The target was an acyltransferase from Lactobacillaceae.

Target sequence: MNVAFGLLSSYQNQGALADNVLIGLGTNGPFSMGDLDRLMNQVGKKRHVFWINTHVPTRQWQDQVNSLLDQAQKHYDNLTVINWYRYSKNHPNWFYQDKTHPTPKGSKYYSAYIVKTIVKHAKF

Starting nanobody, numbered sequentially rather than by an antibody scheme: QVQLQESGGGSVQAGGSLTLSCAASGYTSSIDVMGWFRQAPGKENEGVAAIIIKNGITTYADSVKGRFTISRDNAKDTVYLRMNSLKPEDTAIYYCASIEMSLRRGFARFYWGQGTQVTVSS

Folding the sequences together gives this model.
């Protein structure tokens, strides 16, 4: 019930023209550039993708996923990475003991940062 | 469905103030974020300010921070943009926006108003 389902629901949503896609993949496991390319092709060039990178310092795939997203942002002009990792990495009190799930305080900063990035980069 | 009506635009001298308002109607679910974008002649749009409706948290573009204030009414279907210390570079069409977001469903959906002109003279 993750990326493929979210994308399908977003495509079938007939609201505003040039709908935006919001993705938070990578916290629960790695993906390849091939996986990302398939997703971007399925979304198409007329939709904008906001992809939240991952803060999972206890997992070995964090740096691979975040580096992959940094590279993809250079290749796709319709992709904006919301750099949650960089914004949050020096705030351990925003996370529970697993260092990944935000506390209520962390969740307020998470939501605020998503909104700030979307507002900065959204187009009409 | 969702309709956004801006008002309060007009002409002022540099250093002046204006307050824009935006009323939302026709929606069937909660609006998550409301905000303002602007577009000057011949330029791309830029985000100006936004407010998360549930908790009142705001964000501002660096170019307007300290001069503009976004707020919401108690019914949470109207937002205001108080613009102080206006400069000629603030001249633009100001568009209200409503943003419905769901990370679980993978979308951020925008609804836009028709725009209201703000002109700031030297």
């Amino acid at each position: 019930m993750n990326v493929a389902f979210g994308l399908l629901s977003s495509y079938q949503n007939q609201g505003a023209l040039a709908d935006n896609v919001l993705i938070g993949l990578g916290t629960n496991g790695p993906f390849s550039m091939g996986d990302l390319d398939r997703l971007m092709n399925q979304v198409g060039k007329k939709r904008h993708v906001f992809w939240i990178n991952t803060h999972v310092p206890t997992r070995q795939w964090q740096d691979q996923v975040n580096s992959l997203l940094d590279q993809a942002q250079k290749h796709y002009d319709n992709l904006t990475v919301i750099n949650w990792y960089r914004y949050s990495k020096n705030h351990p009190n925003w996370f529970y003991q697993d260092k990944t799930h935000p506390t209520p305080k962390g969740s307020k900063y998470y939501s605020a940062y998503i909104v700030k990035t979307i507002v900065k980069h959204a187009k009409f | 469905q969702v309709q956004l009506q801006e008002s309060g635009g007009g002409s002022v001298q540099a250093g002046g103030s204006l307050t824009l308002s935006c009323a939302a109607s026709g929606y069937t679910s909660s609006i998550d974020v409301m905000g303002w974008f602007r577009q000057a002649p011949g330029k791309e749009n830029e985000g100006v300010a936004a407010i998360i409706i549930k908790n009142g948290i705001t964000t501002y573009a660096d170019s307007v921070k300290g001069r503009f204030t976004i707020s919401r009414d108690n019914a949470k279907d109207t937002v205001y943009l108080r613009m102080n210390s206006l400069k000629p570079e603030d001249t633009a069409i100001y568009y209200c926006a409503s943003i419905e977001m769901s990370l679980r469903r993978g979308f951020a959906r925008f609804y836009w108003g028709q725009g209201t002109q703000v002109t700031v003279s030297s």

All structures and mutational effects described here were inferred from computational predictions, not measured.

## Variant 1: G106->K

The CDR3 mutation G106->K was expected to strengthen the complex. Like the glycine, the lysine formed a backbone hydrogen bond with target L22, but it also packed against target A4, L7 and I23. Its long aliphatic stem probably covered hydrophobic surface that glycine could not reach. Elsewhere, binder N45 gained contacts with target K123 and F124. This variant became the template, the best design so far and the basis for further mutations.

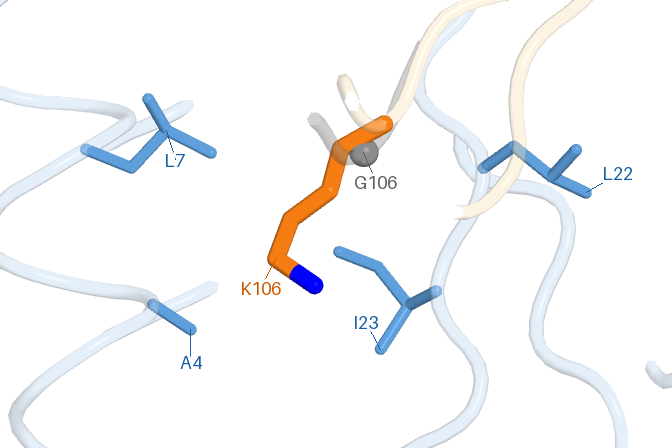
G106->K beside target A4, L7, L22 and I23, with the old residue in gray, the new in orange and the target's residues in blue. These views use one predicted model apiece and draw its polar contacts as dashes; the text follows the consensus of the predictions, so the two can differ.

## Variant 2: T59->S and R109->Q

Modelling T59->S in CDR2 with R109->Q in CDR3 suggested far poorer binding, and the template was kept. Serine lost the threonine's packing against target K116. Where arginine had only grazed the target, glutamine packed against Y11, L17 and A18 and hydrogen-bonded to the backbone of A16 and A18. However, the nanobody shifted, and its framework lost contacts with target A122, K123 and F124. These losses may have outweighed the gains, although neither mutation could be blamed individually.

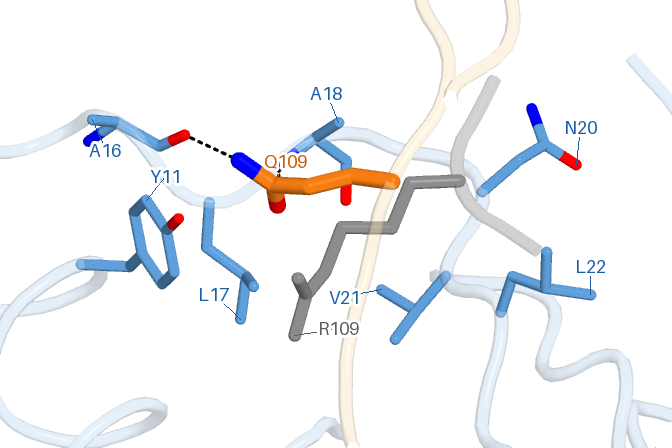
R109->Q near target Y11, A16, L17 and A18, with the old binder superimposed on the new pose.

## Variant 3: F107->Y and A108->V

When the CDR3 pair F107->Y and A108->V was compared with the template, the predicted advantage went to the variant. Either ring at position 107 merely skimmed the target. Valine preserved the alanine's backbone hydrogen bond with target N20 and added packing against target L22 and I118, suggesting that its compact, branched side chain filled space between strand and helix. Both mutations were carried into the new template.

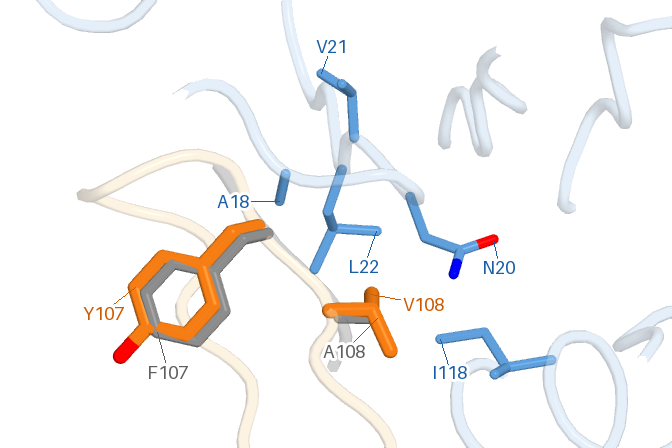
F107->Y and A108->V with target A18, N20, V21, L22 and I118.

## Variant 4: R109->M and F110->Y

Applied together, R109->M and F110->Y in CDR3 were predicted to yield a looser binder, and neither was retained. Methionine lost the arginine's marginal contact with target A18. Tyrosine kept the phenylalanine's packing against target N20, I118 and A122 and added a hydrogen bond to the I118 backbone. Burying its hydroxyl may have cost more than that bond returned, but the two mutations' effects could not be separated.

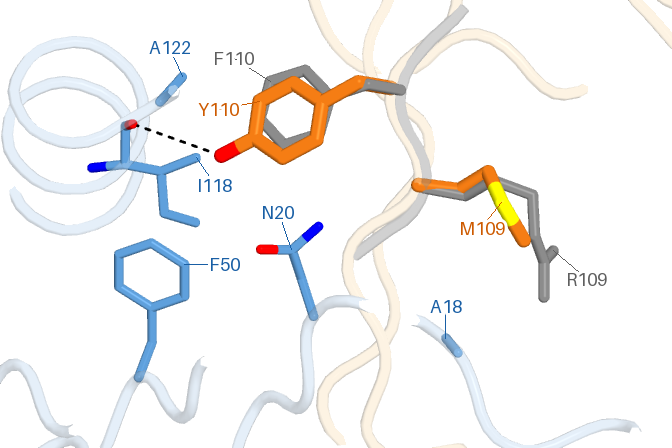
R109->M and F110->Y among target A18, N20, F50, I118 and A122.

## Variant 5: T59->D

T59->D was expected to leave the strength of the complex essentially unchanged. The CDR2 aspartate still packed against target K116 and now formed a salt bridge with it. Such pairs often contribute little when water competes for both charges, which may explain the result. The template kept T59.

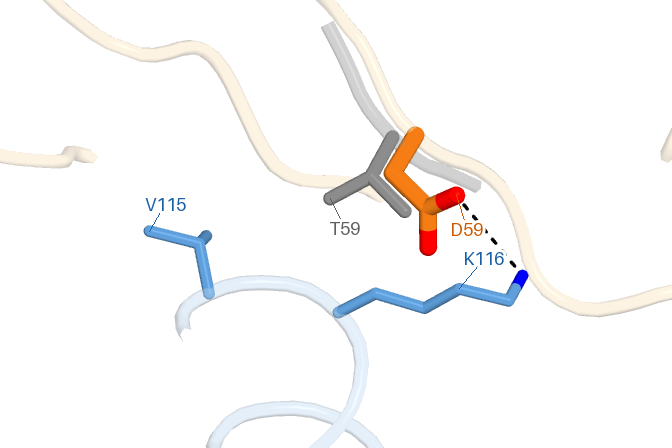
T59->D next to target V115 and K116.

## Variant 6: Y107->F

Evaluation of the reversion Y107->F suggested no appreciable change in predicted binding, and Y107 stayed. Both rings made only glancing contact with target A18, N20, V21 and L22. Because the hydroxyl appeared dispensable, the gain in variant 3 was most plausibly due to A108->V.

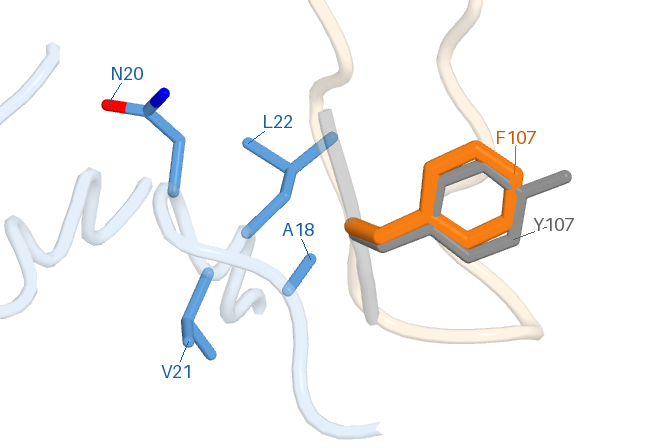
Y107->F alongside target A18, N20, V21 and L22.

## Variant 7: M101->V

M101->V and the template were roughly tied in predicted binding. The CDR3 methionine had lain against V115 and I118 on the target helix, whereas the shorter valine reached only I118. The lost contact seemed to matter little, perhaps because binder V33 also covered target V115. M101 was retained.

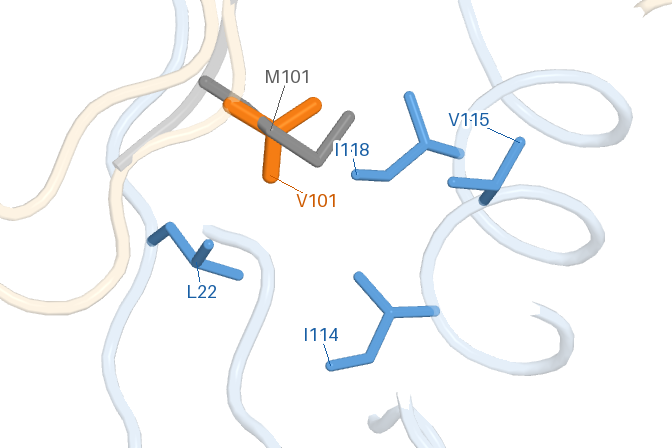
M101->V with target L22, I114, V115 and I118.

## Variant 8: L103->I

Introduced into CDR3, L103->I yielded a binder computed to be about equivalent to the template, and was not adopted. Leucine had packed against target L22, I23 and I52; isoleucine kept L22 and I52 but exchanged I23 for target Y110. This hydrophobic patch apparently accepted either shape of an equally large aliphatic side chain.

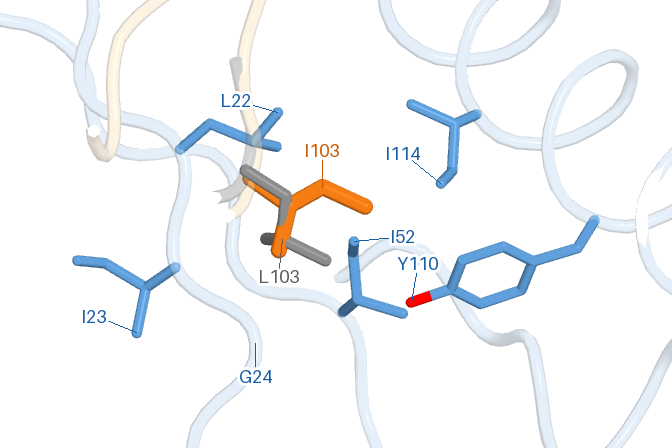
L103->I facing target L22, I23, I52 and Y110.

## Variant 9: Y107->T

Y107->T was expected to weaken the complex, so the tyrosine remained. Threonine packed against target A18, which the ring had only brushed, but the hydrogen bond from the backbone of binder R105 to target Y11 disappeared. Since phenylalanine had been tolerated, an aromatic ring here may have supported the conformation of CDR3 despite making little direct contact.

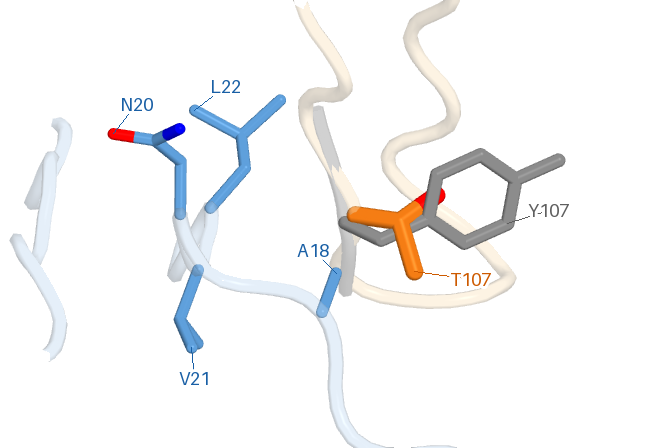
Y107->T near target A18, N20, V21 and L22.

## Variant 10: N55->K and F110->K

Modelling N55->K in CDR2 with F110->K in CDR3 pointed to much poorer binding, and both were discarded. Position 55 was peripheral before and after. At position 110, the ring's packing against target N20, I118 and A122 gave way to faint contacts, and the new positive charge lay near target K123, which lost its salt bridge with binder E44. The contacts made F110->K the likelier cause, although it was not tested alone.

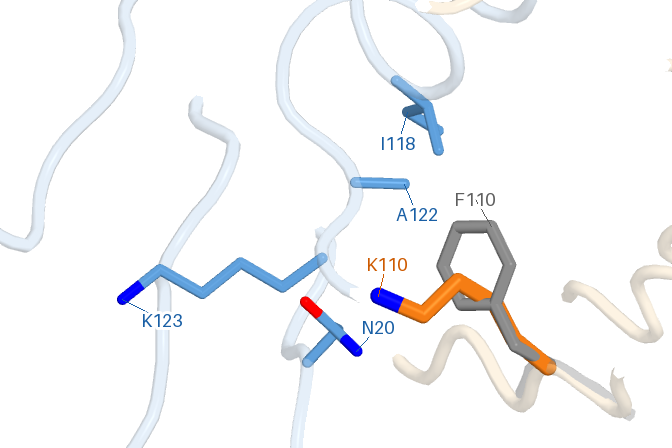
F110->K with target N20, I118, A122 and K123.

## Variant 11: F110->W

Between F110->W and the template, the predicted advantage lay with the template, which was kept. Tryptophan maintained the contacts with target N20, I118 and A122 and also reached target F50, while binder N45 lost its packing against target K123. The larger ring may have fitted less comfortably, disturbing the neighboring framework contact.

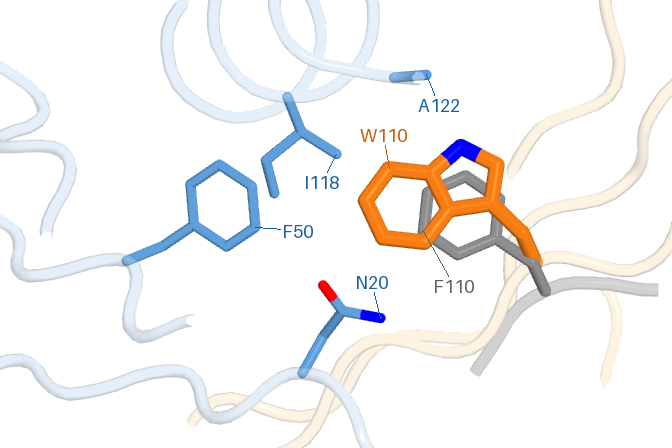
F110->W among target N20, F50, I118 and A122.

## Variant 12: V108->F

Applied to the template, V108->F was predicted to give a looser binder and was set aside. Phenylalanine kept the backbone hydrogen bond to target N20 and the contact with I118, but packed against target N20 and F50 instead of L22. Binder F37 also lost contact with target A122. Given that valine had improved on alanine, the site seemed to reward only moderate bulk.

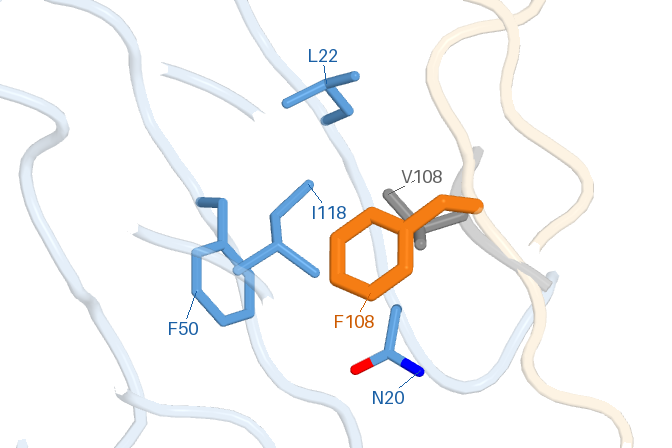
V108->F beside target N20, L22, F50 and I118.

## Variant 13: L103->A

L103->A was expected to make the complex weaker, and leucine was retained. Alanine still touched target L22 but no longer reached target I23 or I52. Together with the tolerance of isoleucine, this implied that the position needed enough nonpolar bulk to span the patch.

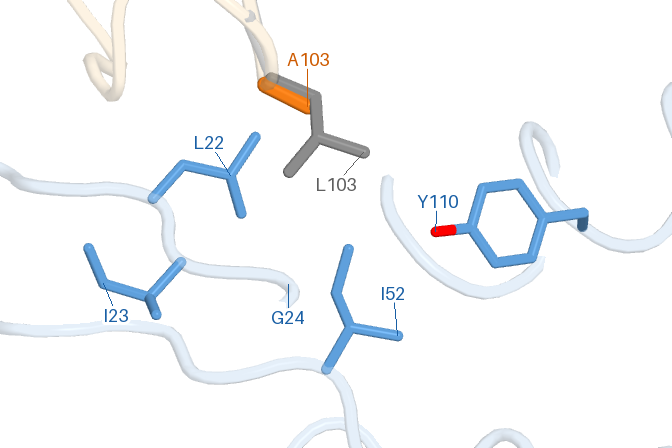
L103->A facing target L22, I23, I52 and Y110.

## Variant 14: R105->V

The prediction for R105->V in CDR3 suggested poorer binding, so arginine stayed. Valine preserved the backbone's hydrogen bond to target Y11 and added packing against that residue. The contacts did not explain the decline.

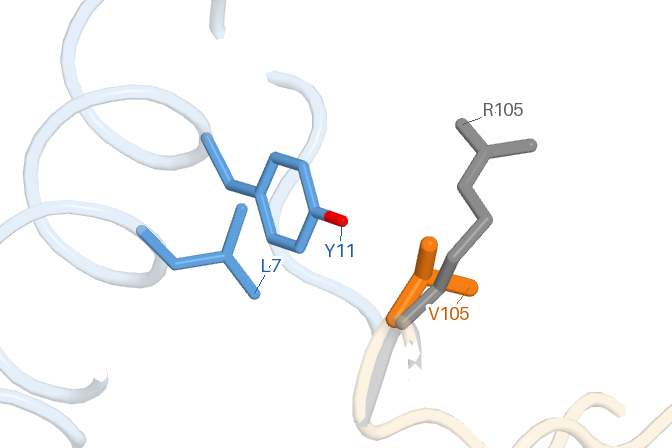
R105->V next to target L7 and Y11.

## Variant 15: S102->D

Against S102->D, the template held the advantage in predicted binding and was left unchanged. The CDR3 serine had scarcely touched target L22, and aspartate made no persistent contact. Nearby, binder L103 moved from target L22 and I52 toward Y110, S111 and I114, and binder R105 lost its hydrogen bond to target Y11. The charged side chain therefore probably acted indirectly, by rearranging the loop.

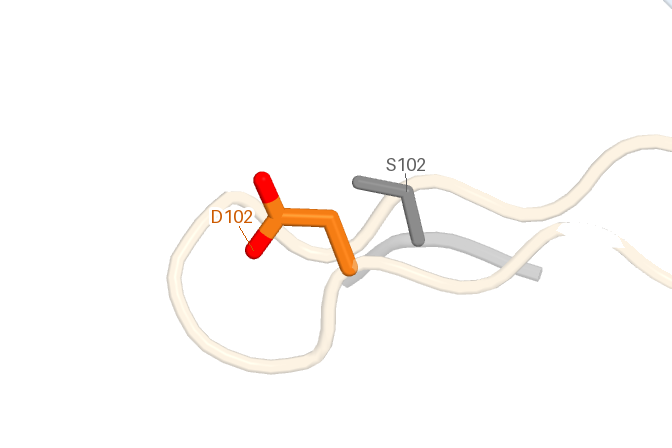
S102->D in the binder, with no target residue near enough to be drawn.

## The final design and the target's preferences

The best design was variant 3, which carried G106->K, F107->Y and A108->V and was predicted to bind far better than the starting nanobody, with a confidently modelled interface.

Final sequence: QVQLQESGGGSVQAGGSLTLSCAASGYTSSIDVMGWFRQAPGKENEGVAAIIIKNGITTYADSVKGRFTISRDNAKDTVYLRMNSLKPEDTAIYYCASIEMSLRRKYVRFYWGQGTQVTVSS

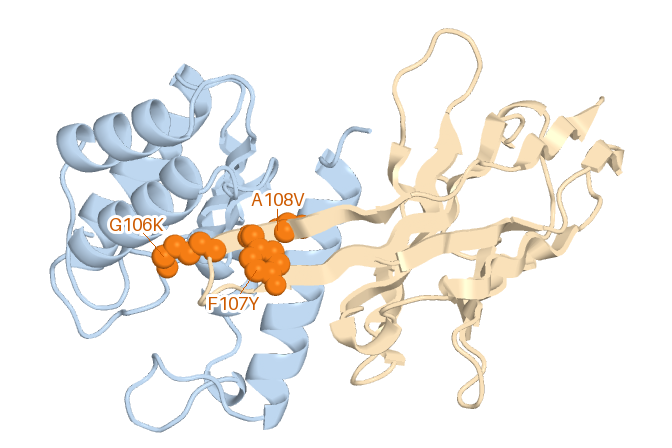
The final complex, with the target in pale blue, the binder in pale orange and the side chains introduced by G106->K, F107->Y and A108->V as orange spheres.

The predictions favored a binder whose CDR3 paired with a target strand, through backbone hydrogen bonds from positions 106 and 108 to target L22 and N20, while its side chains covered the adjoining hydrophobic surface. Around this core, binder V33, I52, T59 and M101 lay against the target helix, and framework residues F37, N45, Y95 and W112 surrounded target F124.

The preferred binder side chains were lysine, with its long stem, at 106, a compact valine at 108, leucine or isoleucine at 103, phenylalanine at 110 and an aromatic ring at 107. S102 and R105 were better left in place, whereas positions 59 and 101 tolerated aspartate and valine, respectively. The predictions argued against enlarging 108 or 110, shrinking 103 or 107, and placing a negative charge at 102 or, less certainly, a positive one at 110. Overall, they favored well-fitted nonpolar packing on an undisturbed CDR3 over additional polar contacts.